# Reshaping a minibinder against a Flavobacteriaceae RNA-binding protein

The binder covered a patch of helices and loops rich in arginine and lysine, with a tryptophan and a proline offering nonpolar surface. This patch belonged to the target, an RNA-binding protein (possibly just one domain of it) from unclassified Flavobacteriaceae. Every structure and every effect on binding described here came from computation rather than experiment.

Target sequence: MRIDKYLWCVRLYKSRNAASTACRKGYVKLGGQNAKPSREVYVSDKISIRRQQLTVEIYVLDIPKSRVGPKLVPQYFKDITQQEALDLKDAANENQRLSKVKGSGRPSKKERRDLKDFFDDDA

Starting binder: SKEEIRELSRILNALDAITERFMRLAAENPGDPRYARRARRADEMFSEVIDILVEAEEEEAAAQ

Backbone model:
């Protein structure tokens, strides 16, 4: 499935046009590379989505046939934004001889609300 | 051309609106398969037109 359709199907964008525009403007990366709207998405791909205020990271669990209802969305991707932030922090800390206690990714209720507001935002 | 890109963008906006309208009608009329079929066809057309737009944008950039 093409990435612009995938992002719309899993409700990360409210419209096909919003999803395709994000791809064309370079806000969507697949495997660290800017993705054209037609770029194919496969299970286990990592997708980075930059919005005005934050970057969201997702791991693809499954490919839908068509746009899915909101309660089905968790079957299709996992939000890994916290894990990606922790991995970057751990890489930076490896340059230091005195390791601090590595942070654990514990999302708060506020962080889950902020992510929900992000996904509900339609640019 | 820039005019071509602008017109393709208008077509994409219209296809987006048509898809949303028929999806809403399909949800409101679950026993009628016409609305879901029309939404799917409009979405297929969107995919074709966006690829034309991307090609036109790449051609415009290459001419710079």
């Amino acid at each position: 499935m093409r990435i612009d359709k995938y992002l719309w199907c899993v409700r990360l964008y409210k419209s096909r046009n919003a999803a395709s525009t994000a791809c064309r403007k370079g806000y969507v990366k697949l495997g660290g590379q800017n993705a054209k709207p037609s770029r194919e998405v496969y299970v286990s791909d990592k997708i980075s989505i930059r919005r005005q205020q934050l970057t969201v990271e997702i791991y693809v669990l499954d490919i839908p046939k068509s746009r899915v209802g909101p309660k089905l969305v968790p079957q299709y991707f996992k939000d890994i934004t916290q894990q990606e932030a922790l991995d970057l922090k751990d890489a930076a800390n490896e340059n230091q001889r005195l390791s601090k206690v590595k942070g654990s990714g514990r999302p708060s209720k506020k962080e889950r609300r902020d992510l929900k507001d992000f996904f509900d935002d339609d640019a | 051309s820039k005019e071509e890109i602008r017109e393709l963008s208008r077509i994409l906006n219209a296809l987006d609106a048509i898809t949303e309208r028929f999806m809403r009608l399909a949800a409101e009329n679950p026993g009628d398969p016409r609305y879901a079929r029309r939404a799917r066809r409009a979405d297929e057309m969107f995919s074709e037109v966006i690829d034309i737009l991307v090609e036109a944008e790449e051609e415009e950039a290459a001419a710079q």

Two helices of the 64-residue binder met the target. The first lay against target W8 and the stretch from S15 to N17, while the second reached from target K5 and R16 across to R24, K36 and P37. Below, residues belong to the binder unless introduced as the target's.

## D16N+R38M+I50E+A56V

D16 hydrogen-bonded to target S15 and the backbone of target R16 and N17, and I50 rested against target S20, R24 and P37. R38 and A56 had no lasting contacts. Upon these replacements, the complex was predicted to form far less readily than with the starting design, which remained the incumbent. No reliable pose emerged; burying a charge at position 50 was one plausible cost.

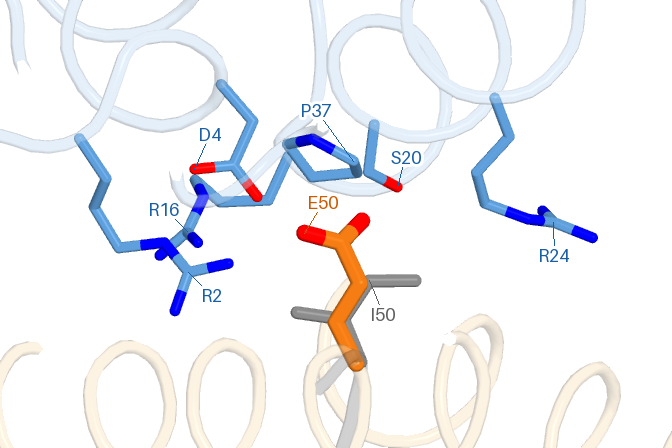
I50E overlaid on the earlier pose near target S20, R24 and P37, with the old side chain gray, the new one orange and target residues blue. The close-ups each come from a single predicted structure, whose polar contacts are dashed; the text goes by what most predictions agree on, which may be fewer bonds.

## D43E+F46W

D43 formed salt bridges with target K5 and R16, and F46 lay across target R16, N17 and S20. This candidate's predicted affinity came out far behind the incumbent's. Its placement was uncertain, but both replacements added bulk while conserving chemistry, which suggested crowding around target R16.

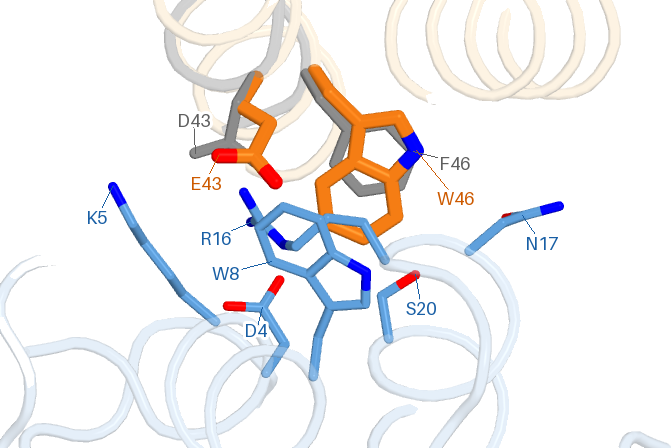
D43E+F46W overlaid on the earlier pose near target K5, W8 and R16.

## S47V+L53M+E57R+E58L

S47 hydrogen-bonded to target R2 and R16, L53 leaned on target R24, and E57 and E58 paired with target R24 and K36, respectively. With these replacements introduced, modelled affinity fell steeply. No convincing pose was found, perhaps because removing acids and adding an arginine opposed the target's positive charge.

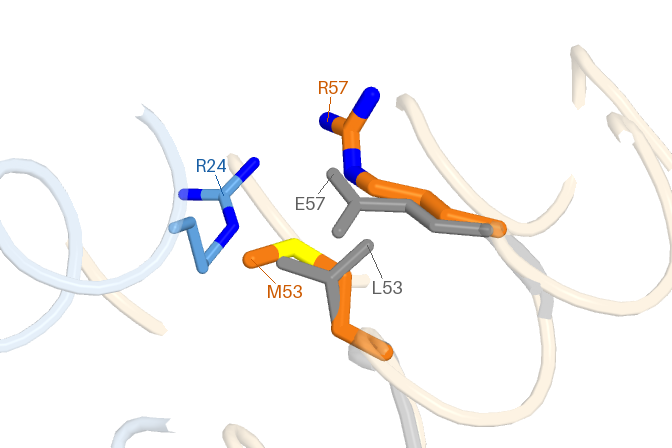
L53M+E57R overlaid on the earlier pose beside target R24.

## S9E+T19M+S47D+I50V

S9 had no regular partner, T19 touched target W8, S47 bonded to target R2 and R16, and I50 met target S20, R24 and P37. Upon these replacements, the complex was predicted to form more readily, and this candidate became the incumbent.

E9 paired with target R24, and M19 reached target W8 and R16. D47 formed salt bridges with target R2, K5 and R16, despite the like charge of target D4 nearby. V50 kept target S20 and P37, while D43 lost some contact with target R16. Better charge matching probably helped, although no replacement was tested alone.

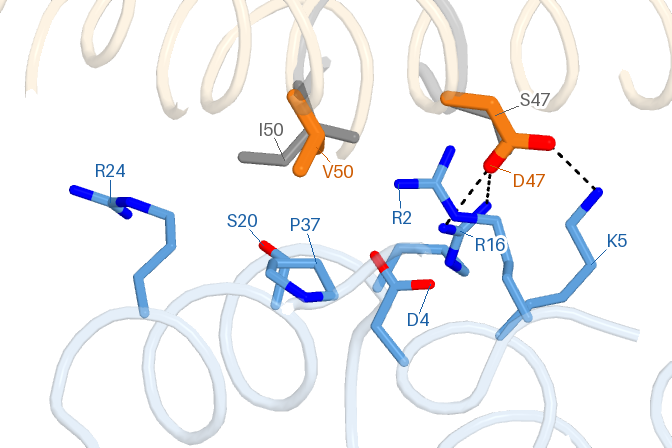
S47D+I50V among target R2, K5, R16, S20 and P37.

## D16S+M19Y+V50Q+V54M

D16 hydrogen-bonded to target S15 and R16, M19 covered target W8 and R16, and both valines touched target P37. Set against the new incumbent, this candidate came out far behind in computed affinity. Without a dependable pose, lost hydrogen bonds and disturbed nonpolar packing were only possible explanations.

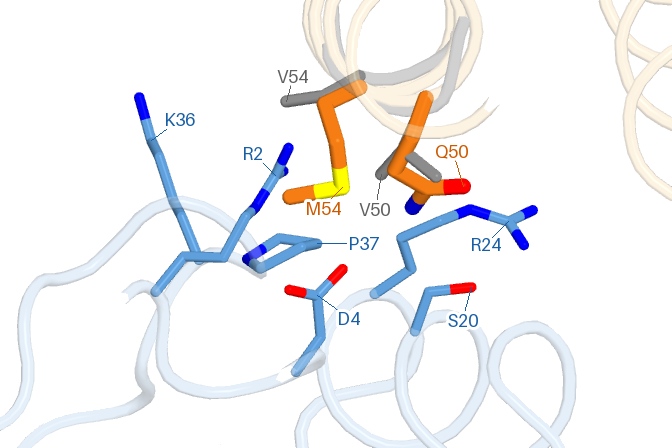
V50Q+V54M overlaid on the earlier pose near target S20, R24 and P37.

## E9R+D47E

E9 paired with target R24, and D47 with target R2, K5 and R16. With E9R+D47E introduced, predicted affinity dropped sharply. R9 now set a positive charge beside target R24. E47 still touched target R2 but kept a salt bridge only to target R16. Repulsion probably contributed, and glutamate's extra methylene apparently put the same charge in a less useful place.

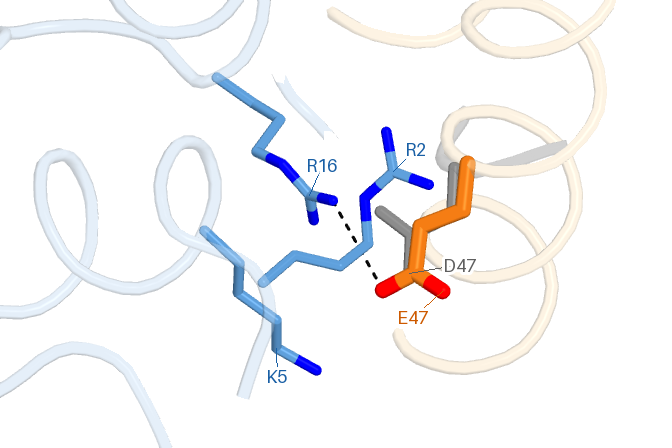
D47E beside target R2, K5 and R16.

## D47K+L53D

D47 sat among target R2, K5 and R16, while L53 rested on target R24. Upon D47K+L53D, the modelled complex formed far less readily. No pose could be trusted, but a lysine facing that basic cluster would be expected to repel it, and aspartate offered little of leucine's nonpolar surface.

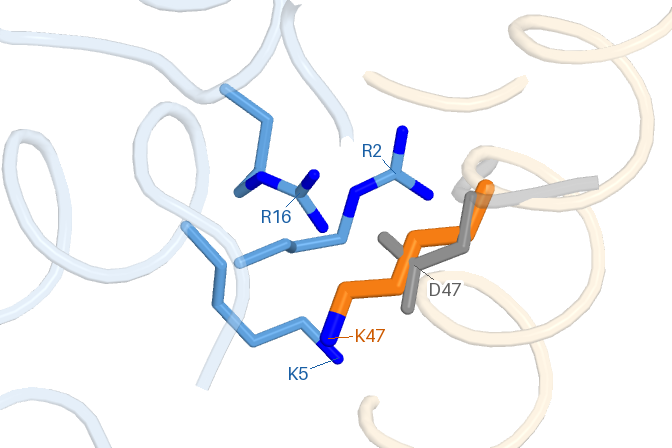
D47K overlaid on the earlier pose near target R2, K5 and R16.

## R38M+A42Y

Neither R38 nor A42 touched the target consistently. This candidate's predicted affinity came out ahead of the incumbent's, and both replacements were carried forward. M38 and Y42 made no lasting contacts either, although D16 gained a hydrogen bond to the backbone of target N17. Direct contacts did not explain the result; an effect on how the helices sat was conceivable.

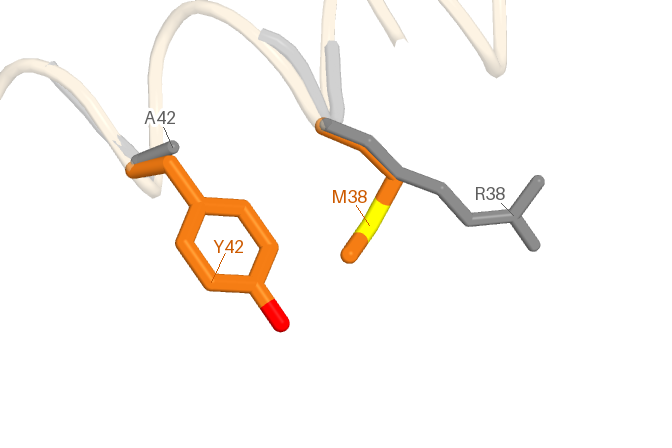
R38M+A42Y, with no target residue near enough to draw.

## D16E+D47K+V50I+D51T

D16 bonded to the backbone of target N17, D47 engaged the basic cluster, V50 touched target S20 and P37, and D51 paired with target R2. With these replacements introduced, computed affinity fell far below the new incumbent's. The pose was unresolved; removing the acids around target R2 was a likely contributor.

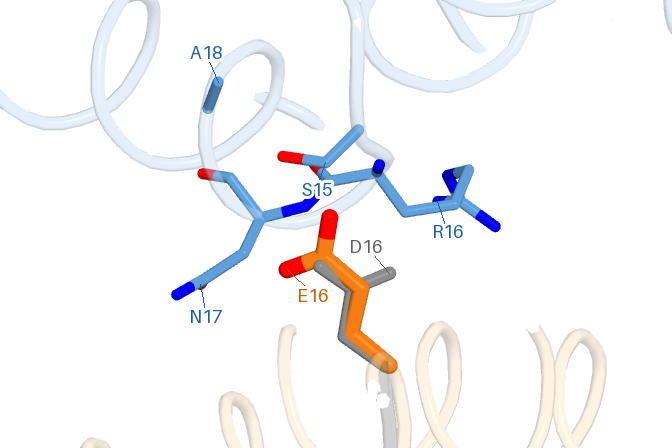
D16E overlaid on the earlier pose near target S15, R16 and N17.

## D16Y+E20L+F46V+D47Y

D16 held target N17, E20 grazed target K14 and S15, F46 covered target R16, N17 and S20, and D47 bridged the basic cluster. Upon these replacements, the complex was predicted to form far less readily. No clear pose emerged. Bulky, neutral tyrosines plausibly suited neither aspartate site.

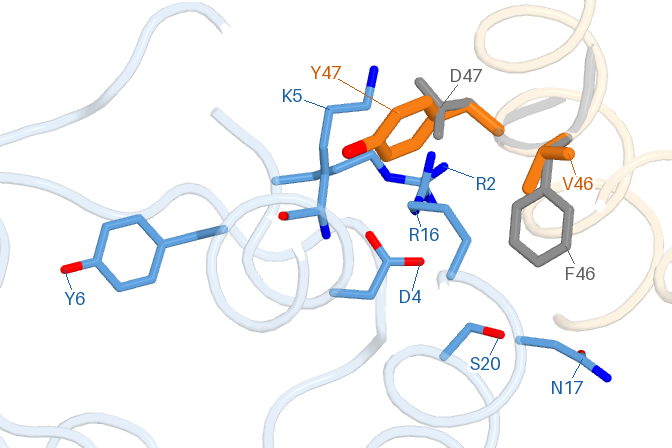
F46V+D47Y overlaid on the earlier pose near target R2, K5, R16 and S20.

## E20K+F46L

E20 only brushed target K14 and S15, whereas F46 lay against target R16, N17 and S20. This candidate's predicted affinity came out about even, and the incumbent stayed.

K20 skimmed target S15, and L46 touched only target R16. Meanwhile L12 settled against target N17, D16 switched its hydrogen bond from the backbone of target N17 to that of target R16, and D43 gained a backbone hydrogen bond with target R16. These adjustments may have offset the smaller side chain.

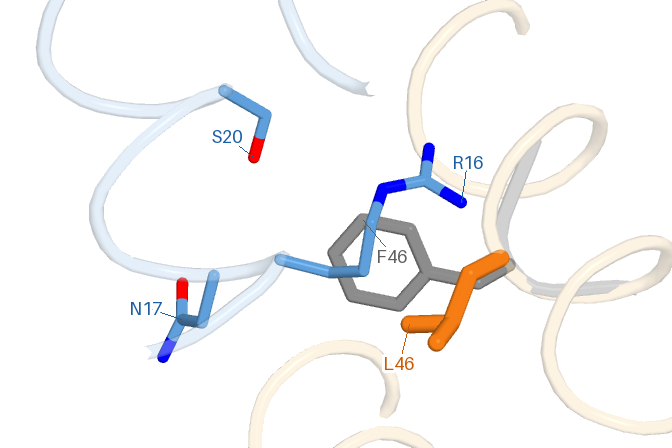
F46L beside target R16, N17 and S20.

## D47N+D51E

Both aspartates paired with target R2, and D47 also with target K5 and R16. With D47N+D51E introduced, modelled affinity fell steeply, leaving no reliable pose. Asparagine kept roughly aspartate's shape without its charge, and glutamate kept the charge at greater length; either could have disrupted the network.

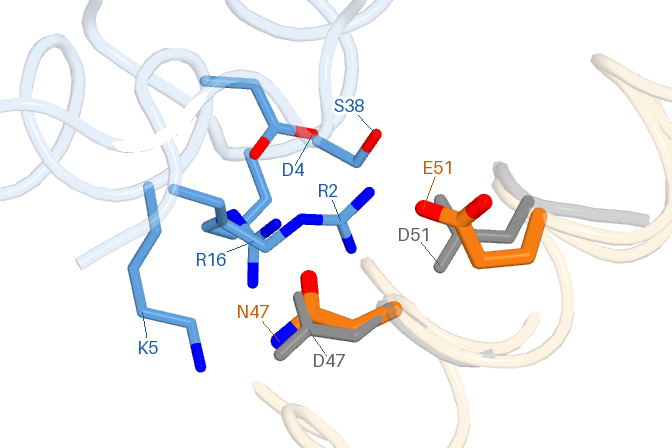
D47N+D51E overlaid on the earlier pose near target R2, K5 and R16.

## D43H+V54R

D43 formed salt bridges with target K5 and R16, and V54 rested on target R24 and P37. Upon D43H+V54R, the computed complex formed far less readily.

H43 touched target W8 and hydrogen-bonded to target R16, while R54 lay against target K36. The binder shifted, losing the links from E9, D16 and M19 to target R24, N17 and W8, respectively. The new contacts apparently could not repay the poorer charge match.

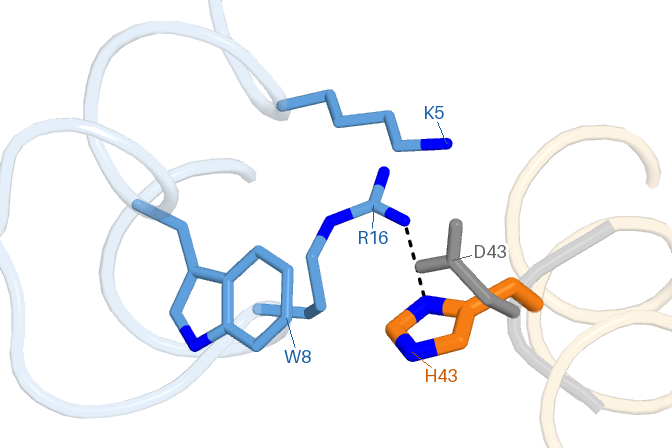
D43H beside target K5, W8 and R16.

## L12A+E58R

L12 grazed target N17, and E58 paired with target K36. Against the incumbent, this candidate's predicted affinity came out far behind.

In a shifted pose, A12 sat against target N17 and R58 scarcely reached target R24. D16 and E20 gained salt bridges to target R16 and K5, respectively, but E9 lost target R24 and D16 lost target N17. The charge reversal may have displaced the binder, and new salt bridges elsewhere did not rescue it.

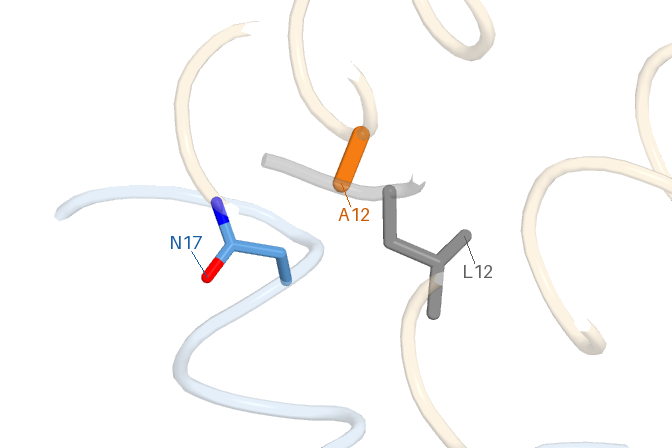
L12A beside target N17.

## E9D+M23R+D47N+D51E

E9 paired with target R24, M23 lay on target W8, and D47 and D51 engaged the basic cluster. With these replacements introduced, expected affinity fell sharply, and the pose was undetermined. D47N+D51E had already done similar damage, so little could be learned about E9D or M23R.

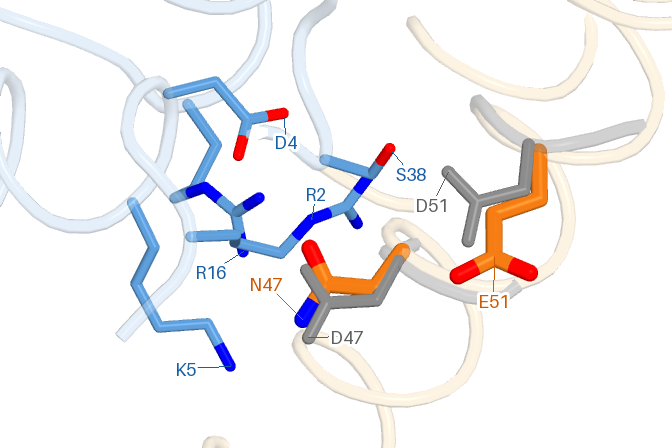
D47N+D51E overlaid on the earlier pose among target R2, D4, K5 and R16.

## F46M+L53Y

F46 spanned target R16, N17 and S20, and L53 touched target R24. Upon F46M+L53Y, the complex was predicted to form less readily.

M46 retained only target R16. Y53 lay against target R24 and hydrogen-bonded to it, while E9 lost its salt bridge there. Because the earlier L46 candidate had shed the same packing without a net penalty, competition for target R24 seemed the likelier cause, though neither replacement was isolated.

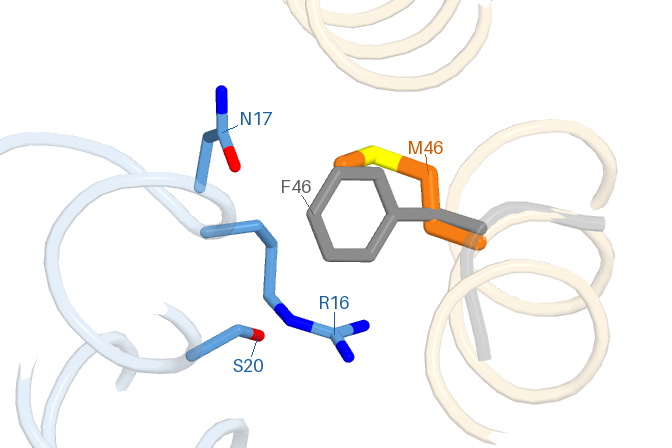
F46M beside target R16, N17 and S20.

## The resulting design and the target's preferences

The best design carried S9E+T19M+R38M+A42Y+S47D+I50V. Its interface was modelled with confidence, and its predicted affinity was far above that of the start.

Final binder: SKEEIRELERILNALDAIMERFMRLAAENPGDPRYARMARRYDEMFDEVVDILVEAEEEEAAAQ

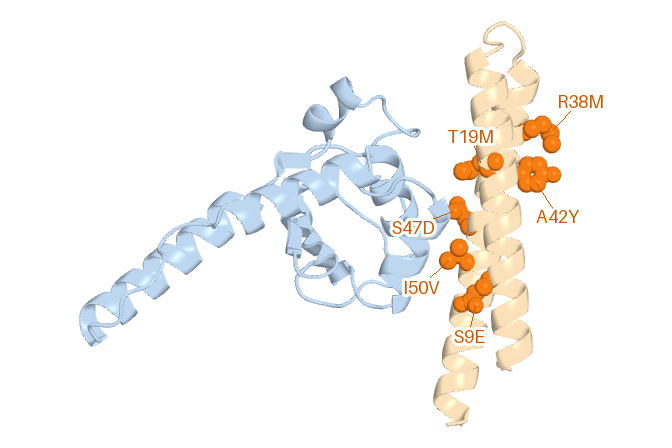
The whole final complex, with the target pale blue, the binder pale orange and side chains differing from the start as orange spheres.

The predictions favored well-placed acids: aspartates at 43, 47 and 51 for the cluster of target R2, K5 and R16, glutamates at 9 and 57 for target R24, and glutamate at 58 for target K36. D16 supplied a hydrogen bond to the backbone of target N17.

Between these, they favored nonpolar packing: methionines at 19 and 23 on target W8, phenylalanine or perhaps leucine at 46 on target R16, valines at 50 and 54 around target P37, and leucine at 53 on target R24. M38 and Y42 helped as a pair, apparently indirectly.

Because replacements always came in groups, preferences at single positions remained inferences. Taken together, the predictions argued against neutralizing or reversing the salt-bridging acids, lengthening the interface aspartates, or putting a polar side chain at position 50.